Side-chain substitutions in a nanobody against a PTS IIB subunit

The target is the lactose/cellobiose-specific IIB subunit of the PTS system from Anaerococcus.

Target sequence: MKVIVACANGAGTSLMMMNKIKQAFKELDYKGKLDISHCSLSEGKSTGRNADVIFCAINFTKDFDALKSKGVEIIGMKNILSKDEAIEKIKEHNLLEK

Starting nanobody, numbered sequentially rather than by an antibody scheme: QVQLQESGGGLVQPGGSLRLSCAASGFTVSDYYMSWVRQAPGEGREWVSYIDPDDGKKYYARSVKGRFTIARDNVKNTLYLLMDSLKSDDTAVYYCARTAAGPGGYYVEVHWGQGTQVTVSS

All structures and binding outcomes here are computed predictions, with no affinity measurements behind them.

What happens when binder Asp54 in CDR2 is changed to Glu?

Prediction: The modelled interaction stays about the same. Either carboxylate forms a salt bridge with target Lys20, so the extra length seems to add little. Binder Val108 gains a backbone hydrogen bond to target Asn9, while binder Asp52 loses its hydrogen bond to target Gln23. The starting nanobody remains the parent sequence, the best design so far, from which each variant is made.

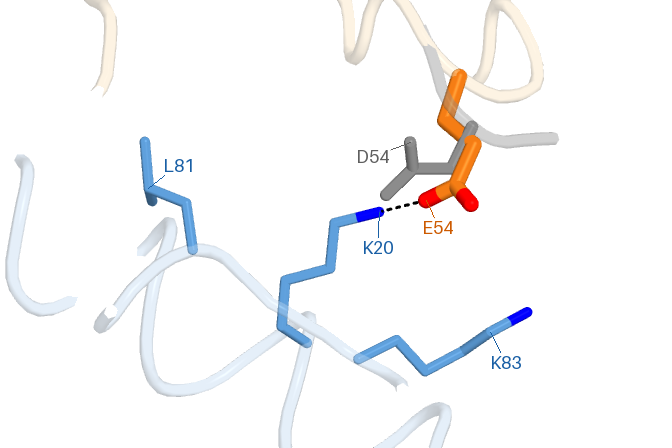
Asp54 to Glu beside target Lys20, Leu81 and Lys83, with the old side chain gray, the new one orange and target residues blue. Dashes in these pictures mark polar contacts in a single prediction; the discussion ignores those that don't recur across predictions.

How does the binder respond to Tyr33 to Leu in CDR1 with Thr99 to Ser in CDR3?

Prediction: Computed binding is essentially unchanged, and the parent sequence stays. Both smaller side chains still rest against target Met16, although Leu33 gives up the tyrosine's contact with target Leu81.

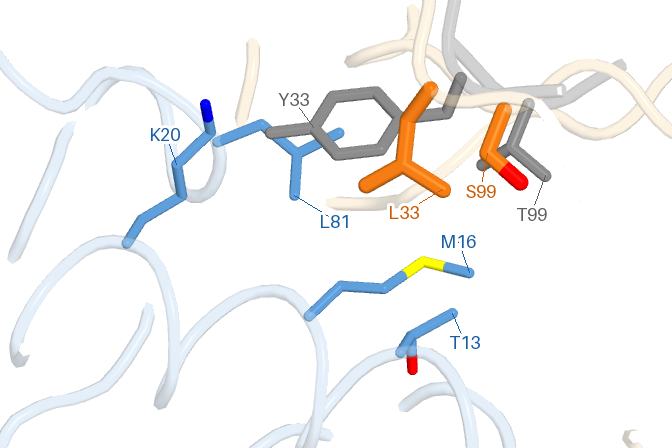
Tyr33 to Leu and Thr99 to Ser, with target Thr13, Met16, Lys20 and Leu81.

What does Asp55 to Gly do in CDR2?

Prediction: This substitution is predicted to impair binding and is dropped. Asp55 only grazes target Gln23, and the variant cannot be placed reliably on the target. Glycine may loosen the loop, but the cause is uncertain.

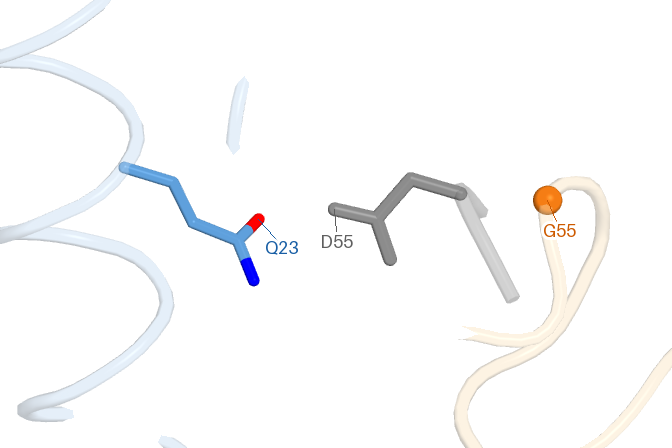
Asp55 to Gly near target Gln23, with the variant laid onto the parent's pose.

What follows from Gly102 to Arg in CDR3?

Prediction: The modelled interaction gets stronger. Neither residue holds a steady contact with the target, so the contacts do not explain the gain. Arg102 enters the parent sequence.

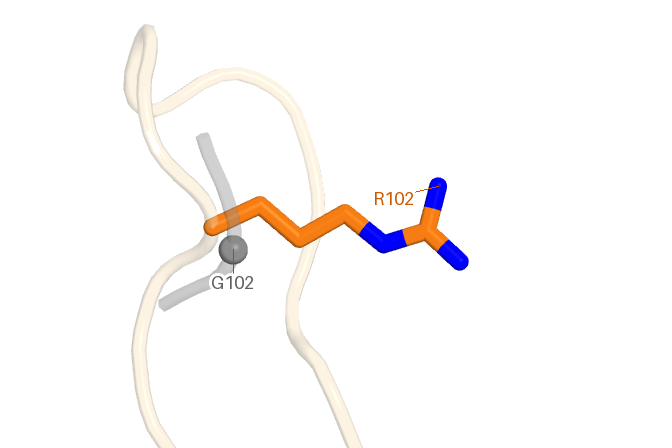
Gly102 to Arg, with no target residue close enough to draw.

How does Ser35 to Tyr in CDR1 fare?

Prediction: It is predicted to impair binding severely and is not kept. Ser35 just brushes target Met16, and there may be no room for an aromatic ring. This is tentative, since the variant has no dependable pose.

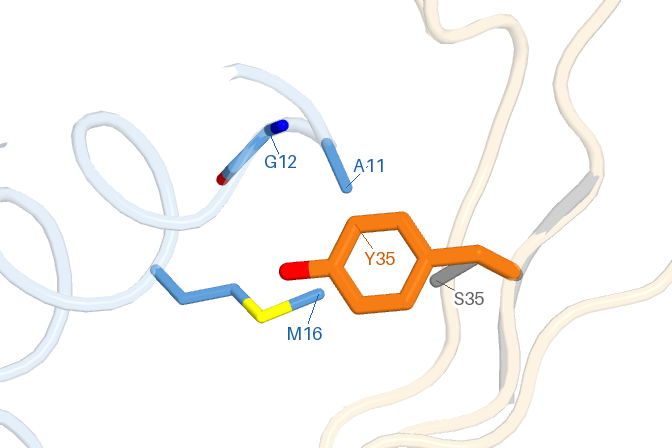
Ser35 to Tyr laid onto the parent's pose, near target Ala11, Gly12 and Met16.

What is the effect of Tyr107 to Glu in CDR3?

Prediction: Binding is predicted to improve, and Glu107 is carried forward. The tyrosine lies against target Asn59 and Phe60 and hydrogen-bonds to Asn59. Glutamate retains only the Phe60 contact, and binder Asp52 loses its hydrogen bond to target Gln23. These losses do not account for the gain, though a carboxylate may suit the backbone amides of the nearby target loop around Ala8.

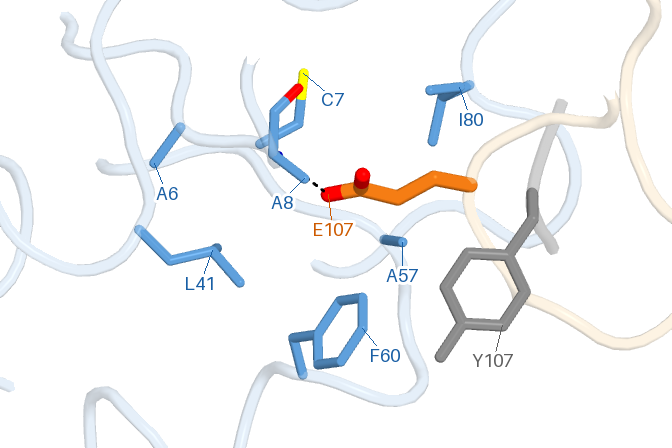
Tyr107 to Glu among target residues including Cys7, Ala8, Ala57 and Phe60.

What if Ser35 to Gly is paired with Gly104 to Arg in CDR3?

Prediction: The modelled interaction gets weaker, so neither is kept. Gly35 loses serine's light contacts with target Ala11 and Met16, and Arg104, like the glycine before it, finds no steady partner. Binder Trp47 gains contact with target Met16, apparently without compensating. Either substitution could be responsible.

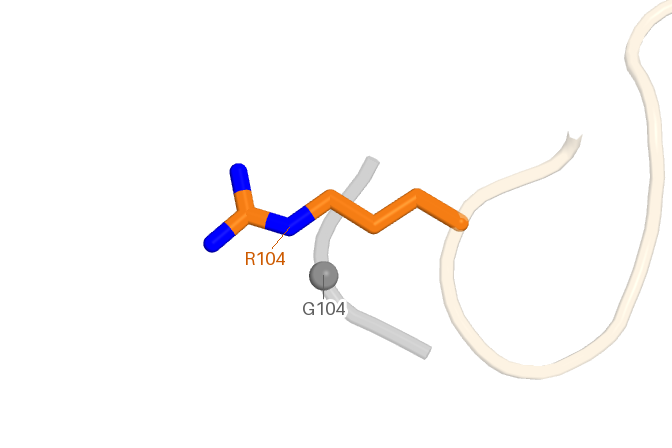
Gly104 to Arg, with the parent laid onto the new pose and no target residue in drawing range.

Does Pro103 to Asn in CDR3 make a difference?

Prediction: It is predicted to impair binding, and proline stays. Pro103 has no steady target contact, while asparagine just reaches target Asn79. Binder Tyr33 gains packing against target Lys20, but binder Val108 loses target Leu81. Proline's rigid ring may help shape CDR3 for its neighbours.

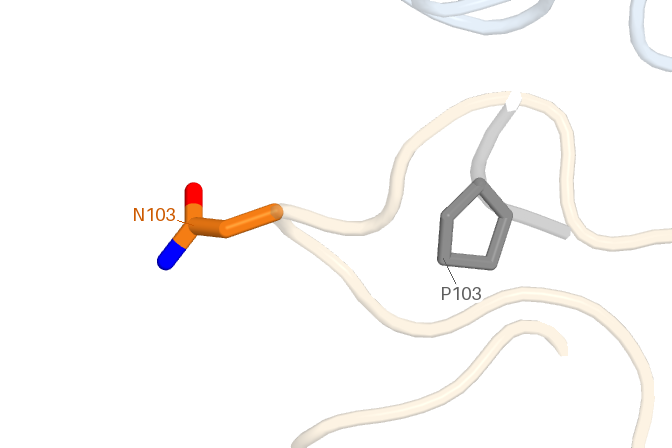
Pro103 to Asn, with the parent laid onto the new pose and no target residue near enough to show.

What comes of Val110 to Ile in CDR3?

Prediction: Expected binding holds level, and the parent sequence is unchanged. Valine sits against target Ala11, whereas the larger isoleucine makes only glancing contacts with target Asn9, Ala11 and Thr13, which looks like an even trade.

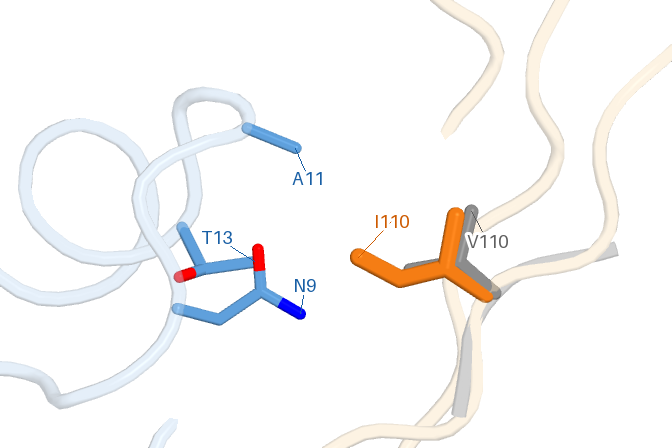
Val110 to Ile beside target Asn9, Ala11 and Thr13.

How do Tyr33 to Phe and, in CDR3, Val108 to Pro perform together?

Prediction: The pair is predicted to improve binding, and both join the parent sequence. Lacking the hydroxyl, Phe33 swaps a hydrogen bond to target Lys20 for packing against it, while holding target Met16 and Leu81. Pro108 keeps valine's contacts with target Thr13, Ile80 and Leu81 and adds a backbone hydrogen bond to target Asn9. Proline may fix the backbone in a suitable shape, but the two contributions cannot be separated.

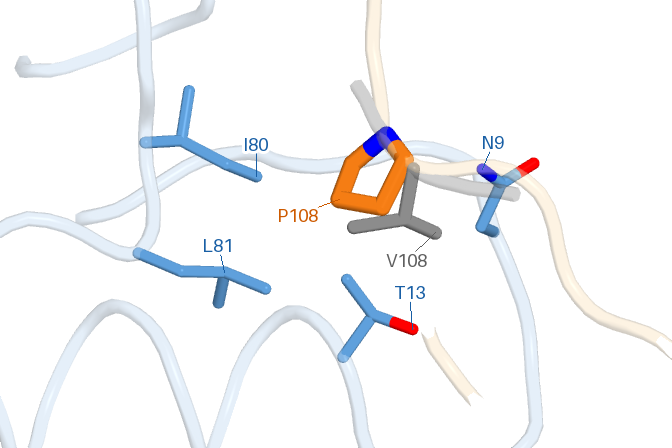
Val108 to Pro with target Asn9, Thr13, Ile80 and Leu81.

What about Thr99 to Val combined with Val110 to Ile?

Prediction: The modelled interaction gets stronger, and both are retained. Val99 replaces a hydroxyl with a methyl and contacts target Thr13 as well as Met16, which plausibly suits this largely nonpolar patch. Where Val110 only skimmed target Asn9 and Thr13, Ile110 settles against Asn9, Gly10 and Ala11. Binder Ser35 and Trp47 also close onto target Ala11. Ile110 alone was neutral in an earlier parent, so the gain may depend on Val99 or on the changed surroundings.

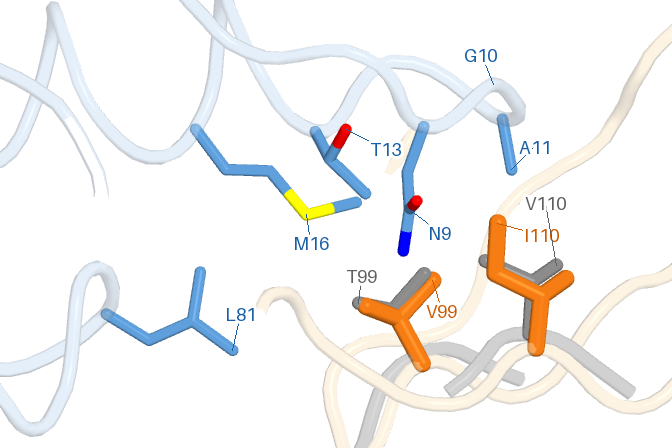
Thr99 to Val and Val110 to Ile, with target Asn9, Gly10, Ala11, Thr13, Met16 and Leu81.

What does Asp52 to Gly do in CDR2?

Prediction: Modelled binding weakens, and Asp52 stays. Its salt bridge with target Lys20 disappears, and glycine offers no steady contact in return. Binder Asp54 alone seems not to make up for the missing charge.

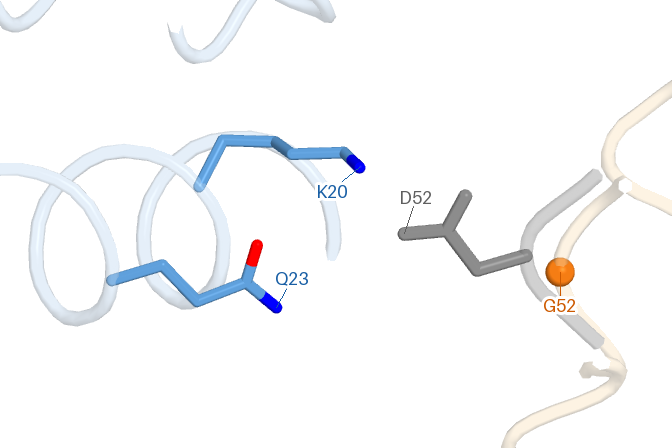
Asp52 to Gly near target Lys20 and Gln23.

How does a variant with Tyr59 to Ser in CDR2 and Gly105 to Ser in CDR3 fare?

Prediction: The modelled interaction gets much weaker, and both are discarded. Binder Tyr59 lies against target Asn19 and hydrogen-bonds to Gln23, whereas serine hardly reaches target Leu15 and Asn19. Gly105 forms backbone-to-backbone hydrogen bonds with target Asn59 and Lys78, but Ser105 merely brushes Lys78, perhaps because a side chain obstructs that close approach. Binder Tyr106 gains target Ile58 and Lys78, while binder Glu107 and Pro108 lose target Ala8 and Leu81, respectively. Both substitutions may contribute.

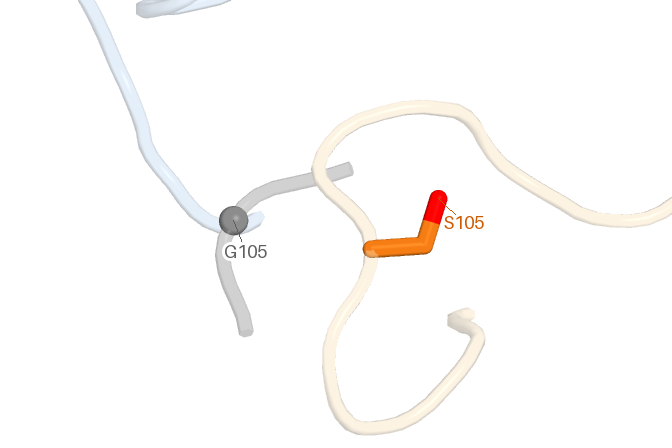
Gly105 to Ser, with the parent laid onto the new pose and no target residue close enough to draw.

What is the effect of Tyr106 to Phe in CDR3?

Prediction: Computed binding is about the same, so the parent sequence stands. Both rings rest on target Asn59, suggesting that the hydroxyl matters little.

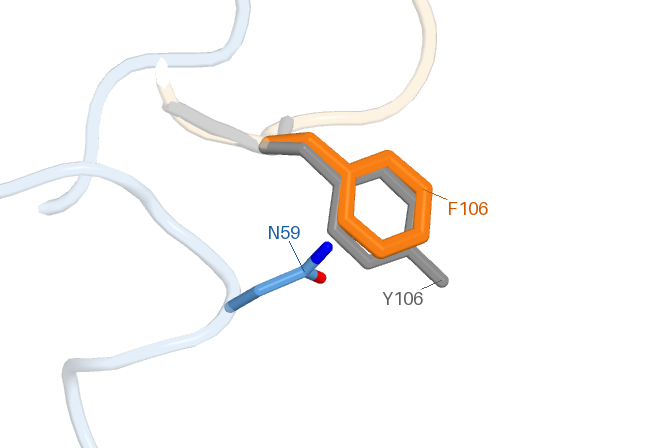
Tyr106 to Phe beside target Asn59.

What happens with Phe33 to Tyr plus Val99 to Ile?

Prediction: Together they are predicted to impair binding, and the variant is set aside. Tyr33 hydrogen-bonds to target Lys20 instead of packing against it, and Ile99 adds target Ala11 to valine's contacts. Binder Glu107 gains a hydrogen bond to target Asn9, but binder Ser35 and Ile110 lose packing against target Ala11 and Gly10, respectively. A poorer fit on that loop may be the cost, though neither substitution is isolated.

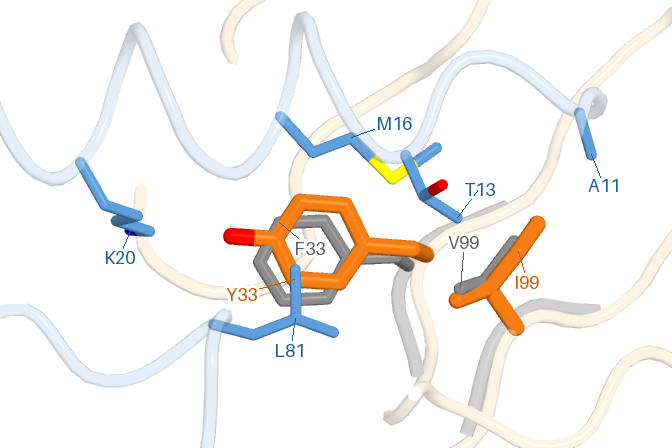
Val99 to Ile and Phe33 to Tyr, with target Ala11, Thr13, Met16, Lys20 and Leu81.

What if Tyr50 to Trp in CDR2 accompanies Val99 to Ile?

Prediction: Modelled binding becomes far weaker, and the pair is dropped. Trp50 still contacts target Leu15 and Met16 but loses tyrosine's hydrogen bond to Asn19. Ile99 keeps target Met16 and loses Thr13, while binder Ser35 and Val37 lose their hold on target Ala11. The added bulk may push the surfaces apart.

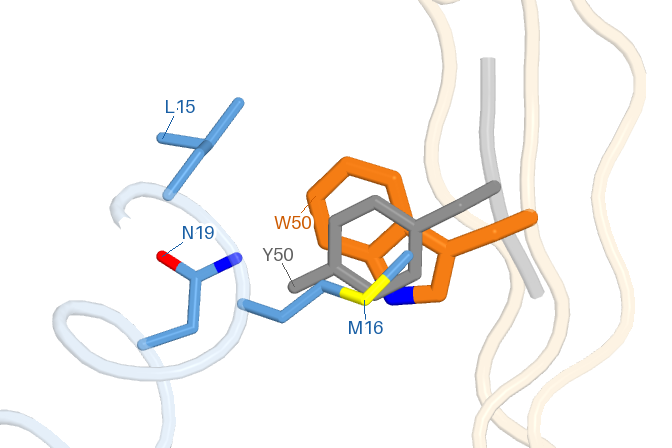
Tyr50 to Trp with target Leu15, Met16 and Asn19.

How does the binder respond to Val99 to Trp with Pro108 to Ser?

Prediction: This combination is predicted to impair binding greatly and is not kept. Trp99 reaches target Gly12 as well as Thr13 and Met16, and binder Asp52 gains a hydrogen bond to target Gln23. However, binder Ser35 and Val37 again lose target Ala11. Ser108 lacks proline's backbone hydrogen bond to target Asn9 and only grazes Thr13, Ile80 and Leu81. Crowding at position 99, a looser CDR3, or both could explain the result.

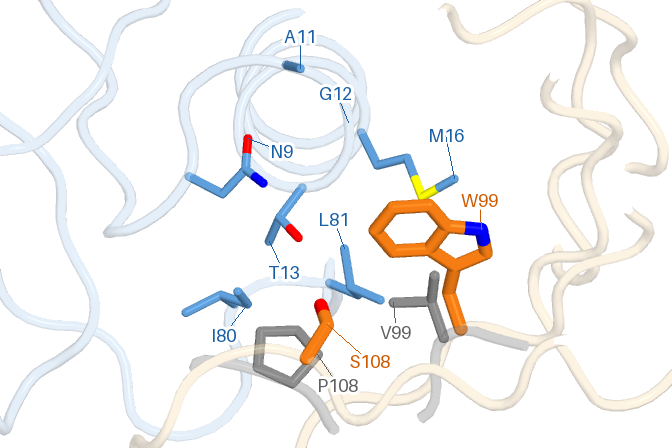
Val99 to Trp and Pro108 to Ser, with target residues including Asn9, Gly12, Met16, Ile80 and Leu81.

What results from combining Val99 to Ile, Gly104 to Asp and Tyr106 to Gln?

Prediction: The modelled interaction gets stronger, and all three are kept. Ile99 adds target Ala11 to Thr13 and Met16. Position 104 exchanges a backbone hydrogen bond to target Asn59 for one with the backbone of target Lys78. Gln106 trades the ring's packing against target Asn59 for faint contacts with Ala57, Asn59 and Lys78. No single substitution can take the credit, and Ile99 also appears in two variants with weaker predicted binding.

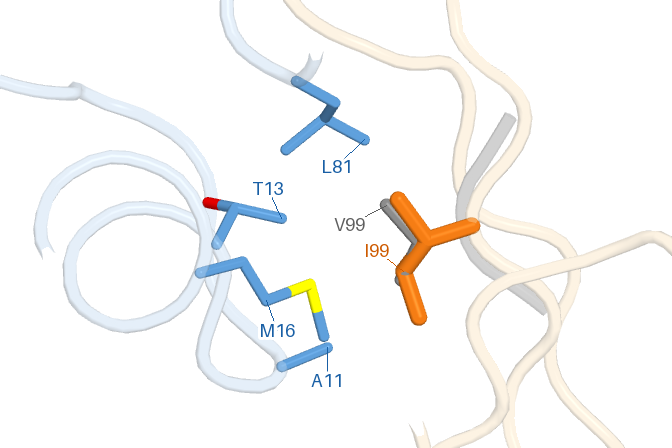
Val99 to Ile with target Ala11, Thr13, Met16 and Leu81.

This variant is the best overall, with a confidently modelled interface and far stronger predicted binding than the start. It carries Phe33, Ile99, Arg102, Asp104, Gln106, Glu107, Pro108 and Ile110.

Final sequence: QVQLQESGGGLVQPGGSLRLSCAASGFTVSDYFMSWVRQAPGEGREWVSYIDPDDGKKYYARSVKGRFTIARDNVKNTLYLLMDSLKSDDTAVYYCARIAARPDGQEPEIHWGQGTQVTVSS

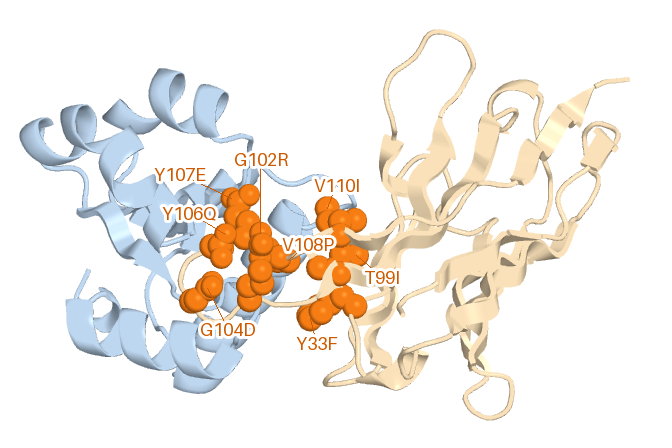
The final complex, with the target pale blue, the binder pale orange and side chains that differ from the start as orange spheres.

Along the target helix from Thr13 to Gln23, the predictions favor nonpolar packing edged with polar partners. Binder Phe33, Tyr50 and a Val or Ile at 99 cover target Met16. Binder Asp52 and an acidic residue at 54 pair with target Lys20, while binder Tyr50 and Tyr59 hydrogen-bond to target Asn19 and Gln23, respectively.

At the target loop from Ala8 to Gly12, they favor a close fit from a small binder Ser35, the nonpolar Val37, Trp47, Ile110 and Trp112, and Glu107, which in the final model hydrogen-bonds to the loop's backbone. Binder Pro108 covers target Ile80 and Leu81, and binder Gly105 bonds to the backbone of target Ile58, Asn59 and Lys78.

The predictions argue against tyrosine at binder position 35, glycine at 52 or 55, and asparagine at 103. Tryptophan at 50 or 99 and serine at 59, 105 or 108 also look best avoided, although that evidence comes only from paired substitutions.